Designing an antibody Fv against the FluMu N-terminal domain-containing protein

A loop proline, set between an aspartate and a methionine, was the most distinctive residue of this site, which also took in an arginine-rich segment and some helical surface. The target was the Mu-like prophage FluMu N-terminal domain-containing protein from Enterobacterales. Nothing was measured here: all structures and outcomes were computed predictions.

Target sequence: MEKVIEITARREGFRRCGVAHSATTKEWPADAFTPEQLAVLKADPMLIVVERDKASGQNDAARGDELAAQLDTERQKVSELTAQLEEERQKVSELTAQLNAAQKTQKANKKEK

Starting Fv: VH: QVQLVQSGAEVKKPGASVKVSCKASGYIFPNDIISWVRQAPGQGLEWMGVITLLGPIQYAQKLQGRVTMTTDTSTSTAYMELRSLRSDDTAVYYCARYDQHGMDVWGQGTTVTVSS VL: DIQMTQSPSSLSASVGDRVTITCRASEDVEDNLSWYQQKPGKAPKLLIYAADKLLTGVPSRFSGSGSGTDFTLTISSLQPEDFATYYCQQENLPMTFGQGTKLEIK

This is the structural model for those sequences.
């Protein structure tokens, strides 16, 4: 079973161990880096490094699709809640204005007395 | 808009601990990298460490054993705790978001004064 | 730790001058070098990352160059708002800053 190393950088062209890494996940042969270099890469906060069997990568692709669908569902929920929040903010603004107007009228009536 | 808002100034005695908070305003940072940097009065910038949710925490070697960095994702807040304080720990402490361009968003700074 | 040495430590210049600040790393940091500007009482501001890449919103009079161990920040025509302290920073772990270069008006 062939092993591969997947590397994704937070910055396109981010250099470590003499390589410019990509913000898009790239596969490398298992022997592309020495064990010491791989340890350096794994410790870097700018890199996501995963060692995988090649067949496992196929299973991870399906799992990635499922996670993407879940993310889209959560984004839709956030959009709906944001709209509801804005609607409630508008209701609060309207009620505040009505309250202020009512208080102004009550003060004017008391002055007439 | 992304802002990092830090806790207020602290005055401490030598030997005490300080814990500075850094709250991300306007977003949730499950994958953000937070770096901590300090600056003693009239001195340059000193990197203290970096914390990620997905990778290992890295501390400046000078501070190893005295510093602990944590995050609370439910409140979008990062923390830096420095223990066994000494007078030369008097500084302004900054948090910064470390992203694809480097430290592009900084907190306002937290002054920590360590005096007898 | 990789030591970063800036030159000069301070510099007096006039508005309109071309200013050059250098930064030397004790070992090869490739292009993993950033430049920051800091004004008194303020947090640092990122100017340049990856040695020569200008952050969006930073004036084009700022430029960076170099790779490996020797790096340069250049301000092509100094403006009044550029009087500040400048720091280089290498991004290998552990990260380190240069000692700073204070740029003063003459």
């Amino acid at each position: 079973m062939e092993k591969v190393i997947e590397i994704t950088a937070r910055r396109e062209g981010f250099r470590r161990c003499g390589v410019a890494h990509s913000a898009t996940t790239k596969e490398w042969p298992a022997d592309a880096f020495t064990p010491e270099q791989l340890a350096v890469l794994k410790a870097d906060p700018m890199l996501i490094v995963v060692e995988r069997d090649k067949a496992s990568g196929q299973n991870d692709a399906a799992r990635g699709d499922e996670l993407a669908a879940q993310l889209d569902t959560e984004r839709q929920k956030v959009s709906e809640l944001t709209a509801q929040l804005e609607e409630e903010r508008q209701k609060v603004s309207e009620l505040t204005a009505q309250l202020n107007a009512a208080q102004k009228t009550q003060k004017a009536n008391k002055k007439e007395k | 808009q992304v802002q990092l808002v830090q806790s207020g100034a602290e005055v401490k005695k030598p030997g005490a601990s300080v814990k500075v908070s850094c709250k991300a305003s306007g977003y949730i940072f499950p994958n953000d990298i937070i770096s901590w940097v300090r600056q003693a009065p009239g001195q340059g910038l000193e990197w203290m460490g970096v914390i990620t949710l997905l990778g290992p925490i890295q501390y400046a070697q000078k501070l190893q054993g005295r510093v602990t960095m944590t995050t609370d994702t439910s409140t979008s807040t990062a923390y830096m705790e420095l223990r066994s304080l000494r007078s030369d720990d008097t500084a302004v402490y900054y948090c910064a978001r470390y992203d694809q361009h480097g430290m592009d968003v900084w907190g306002q700074g937290t002054t920590v004064t360590v005096s007898s | 730790d990789i030591q970063m040495t800036q030159s000069p430590s301070s510099l007096s210049a006039s508005v309109g001058d071309r200013v050059t600040i250098t930064c030397r790393a004790s070992e090869d940091v490739e292009d993993n070098l950033s430049w920051y500007q800091q004004k008194p009482g303020k947090a640092p501001k990122l100017l340049i990352y990856a040695a020569d890449k200008l952050l969006t919103g930073v004036p084009s009079r700022f430029s960076g160059s170099g790779s490996g161990t020797d790096f340069t920040l250049t301000i092509s025509s100094l403006q009044p708002e550029d009087f500040a302290t400048y720091y280089c920073q290498q991004e290998n772990l552990p990260m380190t800053f240069g000692q700073g270069t204070k740029l003063e008006i003459k």

Binder residues are prefixed H: (heavy) or L: (light) and numbered sequentially along each chain; target residues have no prefix. Each variant was built on and compared with the template, meaning the best design up to that point.

1. H:p.Asp32Gln + H:p.Val50Ile left predicted binding essentially unchanged. The replacements removed a charge from CDR-H1 and enlarged a hydrophobic residue in CDR-H2. Neither this variant nor the starting Fv could be placed reliably on the target, and the starting Fv remained the template.

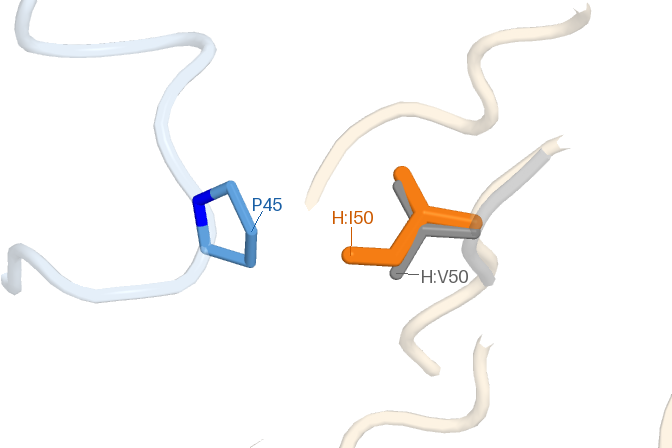
H:p.Val50Ile near target Pro45, with the old binder overlaid on the new pose, the old side chain gray, the new one orange and the target blue. Only one of the repeated predictions is pictured each time, with dashes for its possible hydrogen bonds; the text follows the consensus of the predictions, so the two can differ.

2. H:p.Gln100Glu + L:p.Leu93Pro was predicted to be neutral. An acid in CDR-H3 and a backbone-restricting proline in CDR-L3 left the binding mode undefined, and neither was kept.

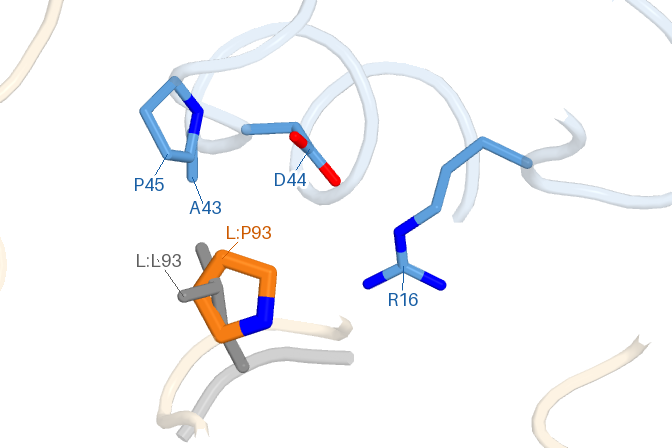
L:p.Leu93Pro with target Arg16, Ala43, Asp44 and Pro45.

3. H:p.Asn31Phe + L:p.Asn32Tyr underperformed the template in silico and was dropped. Small amides in CDR-H1 and CDR-L1 became aromatic rings, but there were no trustworthy contacts to implicate either one.

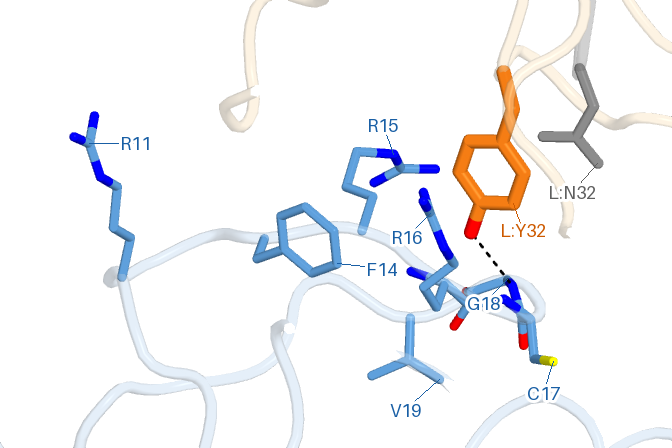
L:p.Asn32Tyr with target Arg11 and the stretch from Phe14 to Val19.

4. With L:p.Leu93His, predicted binding was about the same. Making this CDR-L3 side chain more polar did not settle the Fv on the target, and the leucine stayed.

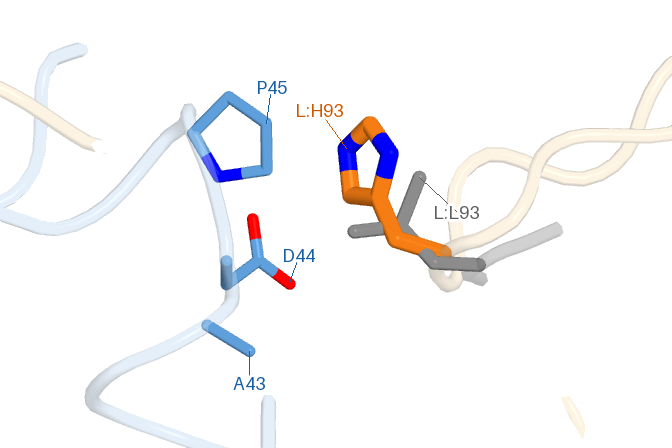
L:p.Leu93His beside target Ala43, Asp44 and Pro45.

5. H:p.Gln100Tyr was computed to be unfavorable and was not retained. As a lone replacement, it showed that tyrosine suited this CDR-H3 position less than glutamine in the starting Fv, although the uncertain placement gave no reason why.

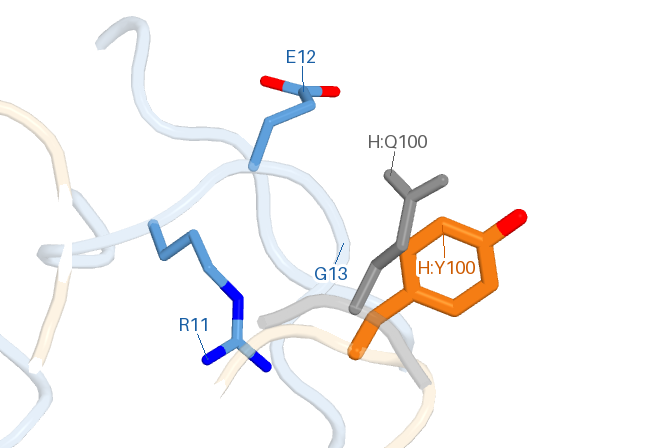
H:p.Gln100Tyr with target Arg11, Glu12 and Gly13, the old binder overlaid on the new pose.

6. H:p.Gln100Glu alone was predicted to be neutral. Glutamate preserved the shape of glutamine, which may be why it was tolerated where tyrosine was not. The binding mode was still unresolved, and the template did not change.

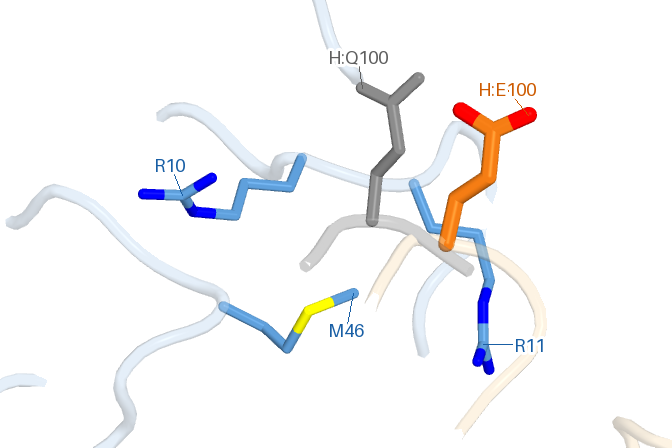
H:p.Gln100Glu with target Arg10, Arg11 and Met46.

7. For L:p.Glu30Asp + L:p.Tyr49Asn + L:p.Asn92Glu, predicted binding was weaker. The set shortened a CDR-L1 acid, removed a framework ring and added an acid to CDR-L3. No dependable contacts explained the loss, and all three were discarded.

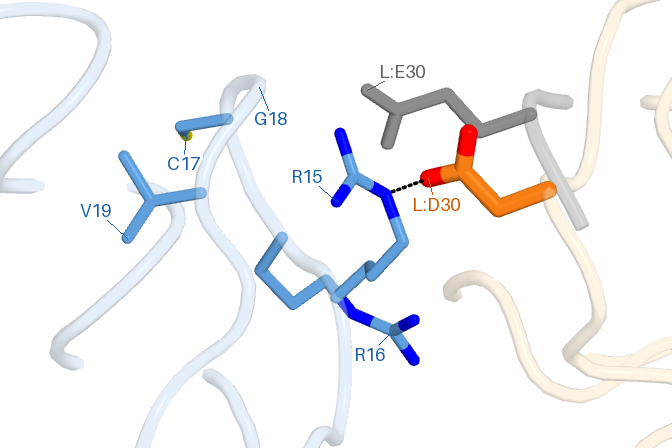
L:p.Glu30Asp alongside target Arg15 through Val19.

8. L:p.Asp31Glu + L:p.Asn32Val + L:p.Glu91Gln + L:p.Asn92Lys was predicted to be deleterious and was set aside. Together these made CDR-L1 and CDR-L3 less negative, possibly a poor match for an arginine-rich site, though no reliable structure supported that guess.

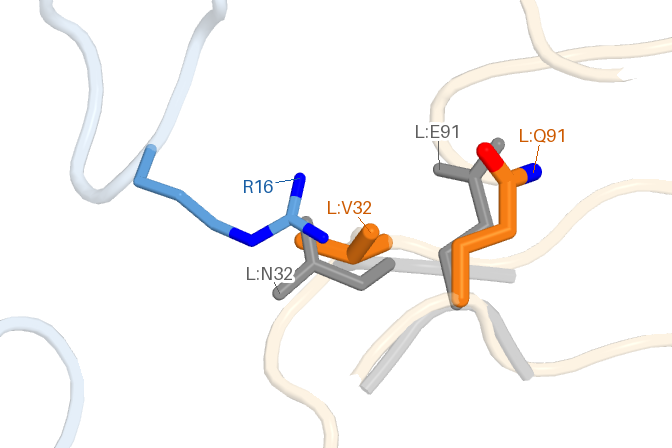
L:p.Asn32Val and L:p.Glu91Gln with target Arg16, the old binder overlaid on the new pose.

9. L:p.Asp31Trp reduced predicted binding, so the aspartate stayed. CDR-L1 lost a charge and gained a bulky ring; with the complex undefined, either could have been responsible.

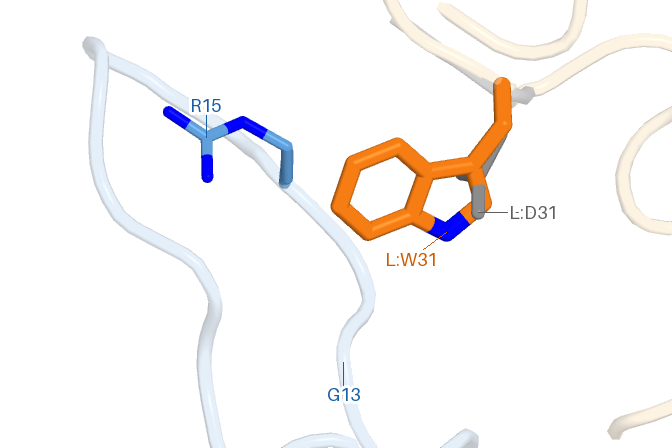
L:p.Asp31Trp with target Gly13 and Arg15, the old binder overlaid on the new pose.

10. H:p.Ile33Leu + H:p.Gln58Val + H:p.Gln100Tyr underperformed in silico and was rejected. It altered all three heavy-chain CDRs without yielding a credible placement. The tyrosine had been unfavorable alone, but the other replacements could also have contributed.

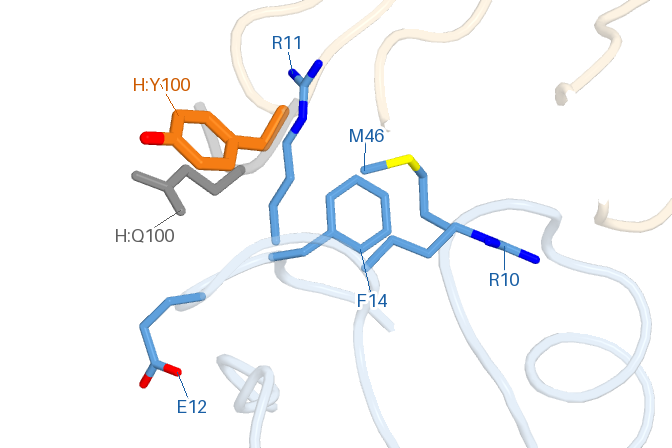
H:p.Gln100Tyr among target Arg10, Arg11, Glu12, Phe14 and Met46.

11. H:p.Gly55Thr + H:p.Tyr98Trp was computed to be favorable and became the template. The Fv now had a defined position on the target. In CDR-H2, H:Thr55 rested against Ala43, Asp44 and Pro45, while H:Trp98 in CDR-H3 lay against Pro45 and Met46. A broad indole is a natural partner for proline and methionine, and threonine offers a packing surface that glycine lacks. The two plausibly anchored the Fv on this loop, though their contributions were not separated.

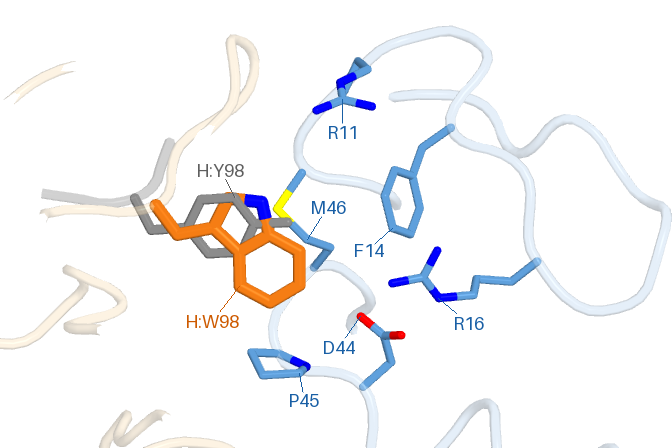
H:p.Tyr98Trp with target Arg11, Phe14, Arg16, Asp44, Pro45 and Met46.

12. With H:p.Gln100Glu + L:p.Asn32His + L:p.Glu91Trp + L:p.Asn92Trp, predicted binding was far weaker, and the template stood. In that template, L:Glu91 formed a salt bridge with Arg11 and a backbone hydrogen bond to Arg16, and H:Gln100 met Arg11 through packing and a backbone hydrogen bond. L:Asn32 hydrogen-bonded to the Arg15 backbone, and L:Asn92 to Arg16. The variant had no reliable binding mode. Losing the salt bridge while crowding two indoles into CDR-L3 was a plausible cause, but no replacement was isolated in this background.

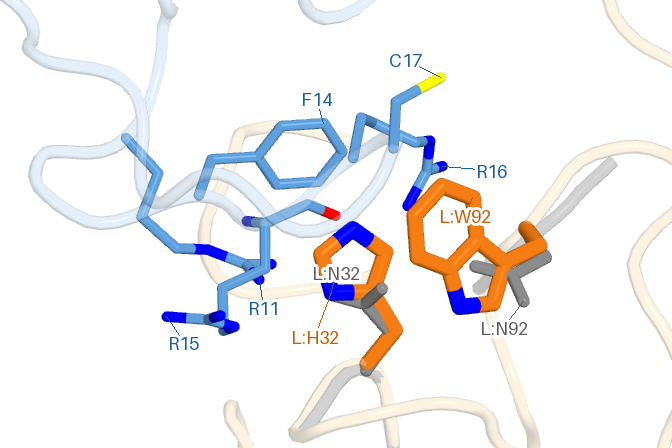
L:p.Asn92Trp and L:p.Asn32His with target Arg11 and Phe14 through Cys17, the variant overlaid on the earlier pose.

13. H:p.Ile28Asn + H:p.His101Trp + L:p.Asn32Gln + L:p.Asn92Tyr outperformed the template in silico, and all four were carried forward. Both light-chain positions traded hydrogen bonds for packing, L:Gln32 against Phe14 and Arg15, and L:Tyr92 against Arg16. An aromatic ring can lie along an arginine side chain, which may have helped. H:Asn28 in CDR-H1 had no consistent contact and H:Trp101 in CDR-H3 only grazed Arg11, just like their predecessors. Elsewhere, H:Pro56 reached Ala43, while L:Glu30 lost its hydrogen bond to the Gly18 backbone, L:Asp31 its contact with Arg15, and L:Leu93 its contact with Asp44.

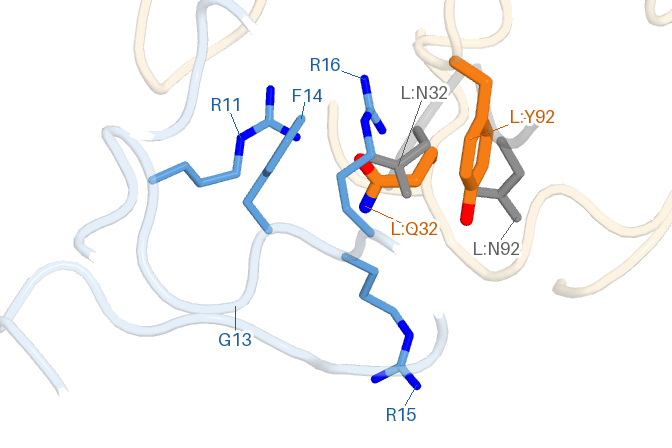
L:p.Asn32Gln and L:p.Asn92Tyr with target Arg11 and Gly13 through Arg16.

14. H:p.Gly102Thr + L:p.Tyr92Asp was predicted to be strongly deleterious and was discarded. L:Tyr92 had leaned on Arg16 and H:Gly102 in CDR-H3 had just brushed Arg11; afterward, the Fv could not be placed with confidence. An acid near an arginine might have looked attractive, but it cost the ring, and threonine may also have strained or crowded the glycine position.

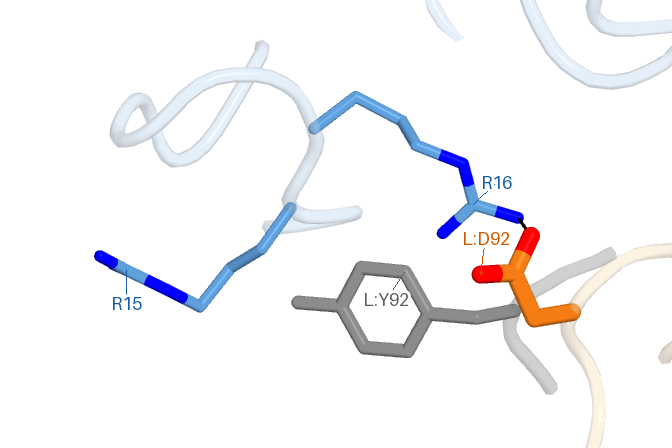
L:p.Tyr92Asp beside target Arg15 and Arg16.

15. H:p.Ile33Leu greatly reduced predicted binding, so isoleucine was retained. This CDR-H1 residue had nestled against Arg10, Pro45 and Met46, and the defined binding mode vanished with leucine. Because the two side chains match in size and are similarly hydrophobic, the result suggested a requirement for shape, probably isoleucine's branch next to the backbone.

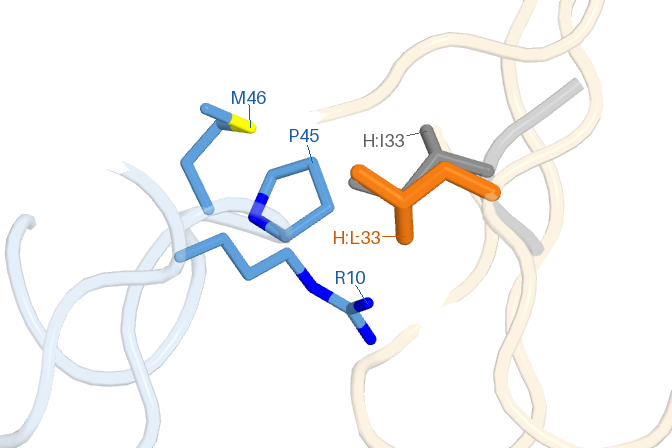
H:p.Ile33Leu with target Arg10, Pro45 and Met46.

16. H:p.Leu54Arg improved predicted binding and entered the template. The CDR-H2 leucine had made no persistent contact, whereas arginine hydrogen-bonded to the backbone of Pro45 and Leu47 and lay against Ile48. Its length and hydrogen-bond donors probably let it reach carbonyls that leucine could not use. H:Thr55 meanwhile lost contact with Asp44.

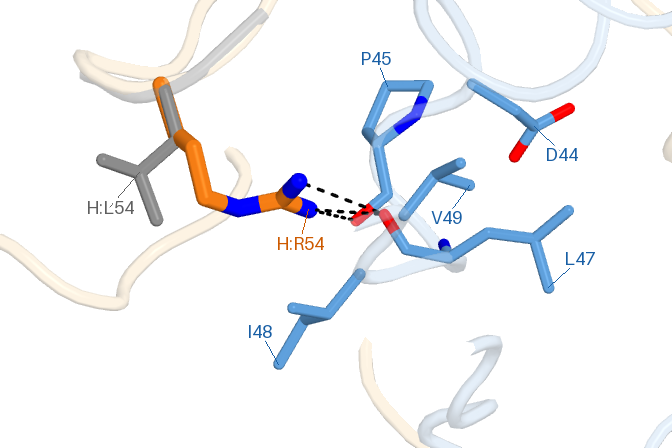
H:p.Leu54Arg with target Asp44, Pro45 and Leu47 through Val49, the old binder overlaid on the new pose.

17. H:p.Thr52Leu + H:p.Arg54Phe + H:p.Pro56Leu + L:p.Gln32Glu was computed to be highly unfavorable and was not kept. All four positions had touched the target: H:Thr52 at Pro45, H:Arg54 at Pro45, Leu47 and Ile48, H:Pro56 at Ala43, and L:Gln32 at Phe14 and Arg15. No dependable placement survived. Phenylalanine could not supply arginine's hydrogen bonds, and the leucines may have distorted the fit of CDR-H2, but the blame could not be apportioned.

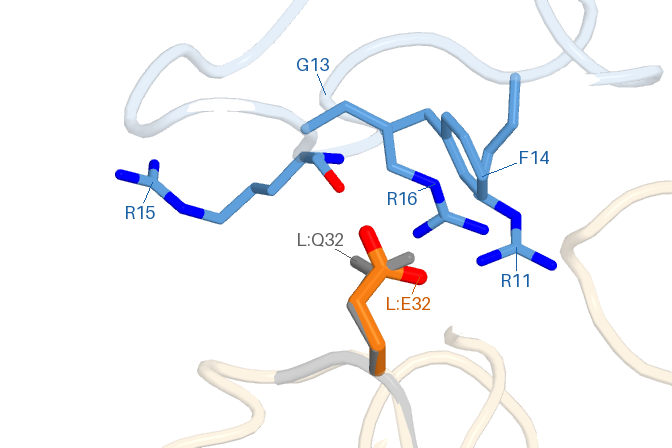
L:p.Gln32Glu with target Arg11 and Gly13 through Arg16, the variant overlaid on the earlier pose.

18. For H:p.Thr52Ala + H:p.Leu53Asn + H:p.Gln58Arg, predicted binding was stronger, and these CDR-H2 replacements were adopted. H:Ala52 only skimmed Pro45, where threonine had packed, and H:Asn53, like the leucine before it, had no regular partner. H:Arg58 gave up glutamine's hydrogen bond to the Ala43 backbone. H:Thr55 regained Asp44, but H:Val50 lost Pro45 and H:Arg54 lost its hydrogen bonds to the target backbone. These changes, mostly losses, did not explain the gain.

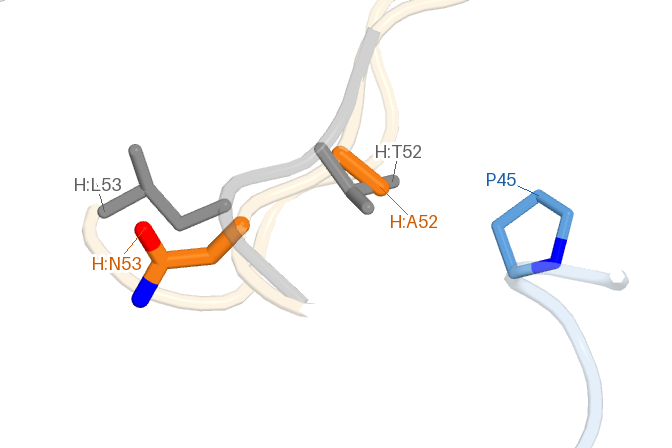
H:p.Thr52Ala and H:p.Leu53Asn near target Pro45, the old binder overlaid on the new pose.

The best design overall was variant 18, which accumulated the replacements of variants 11, 13, 16 and 18. It far outperformed the starting Fv in silico, although its interface was predicted with only moderate confidence.

Final Fv: VH: QVQLVQSGAEVKKPGASVKVSCKASGYNFPNDIISWVRQAPGQGLEWMGVIANRTPIRYAQKLQGRVTMTTDTSTSTAYMELRSLRSDDTAVYYCARWDQWGMDVWGQGTTVTVSS VL: DIQMTQSPSSLSASVGDRVTITCRASEDVEDQLSWYQQKPGKAPKLLIYAADKLLTGVPSRFSGSGSGTDFTLTISSLQPEDFATYYCQQEYLPMTFGQGTKLEIK

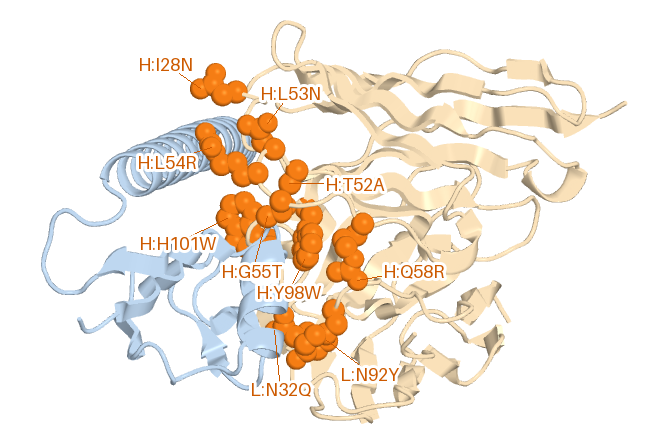
The whole final complex, with the target pale blue, the binder pale orange and the side chains that differ from the start as orange spheres.

Around the target's proline loop, the predictions favored closely fitted packing. H:Trp98 covered Phe14, Pro45 and Met46, the branched H:Ile33 met Arg10, Pro45 and Met46, and the compact H:Thr55 spanned Ala43 to Pro45, with H:Pro56 on Ala43. The long, charged H:Arg54 was preferred to leucine, but it ended up against Ala69, so its earlier hydrogen bonds appeared dispensable.

Along the arginine-rich segment, they favored well-placed acids mixed with amide and aromatic packing. L:Glu91 formed a salt bridge with Arg11, and L:Glu30 with Arg15, which L:Asp31 also touched. H:Gln100 lay against Arg11, L:Gln32 against Phe14 and Arg15, and L:Tyr92 against Arg16. On the helical surface, H:Arg97 paired with Glu80, H:Trp101 met Leu81 and the H:Asn28 backbone hydrogen-bonded to Gln76. None of these helical contacts was tested alone, and H:Asp99 sat close to the like charge of Glu80.

The clearest thing to avoid was leucine in place of H:Ile33. In the starting Fv, tyrosine for H:Gln100 and tryptophan for L:Asp31 were also disfavored. With less certainty about the individual culprits, the predictions argued against combinations that removed the L:Glu91 acid or the L:Tyr92 ring, enlarged H:Gly102, or loaded CDR-H2 with bulky hydrophobic side chains.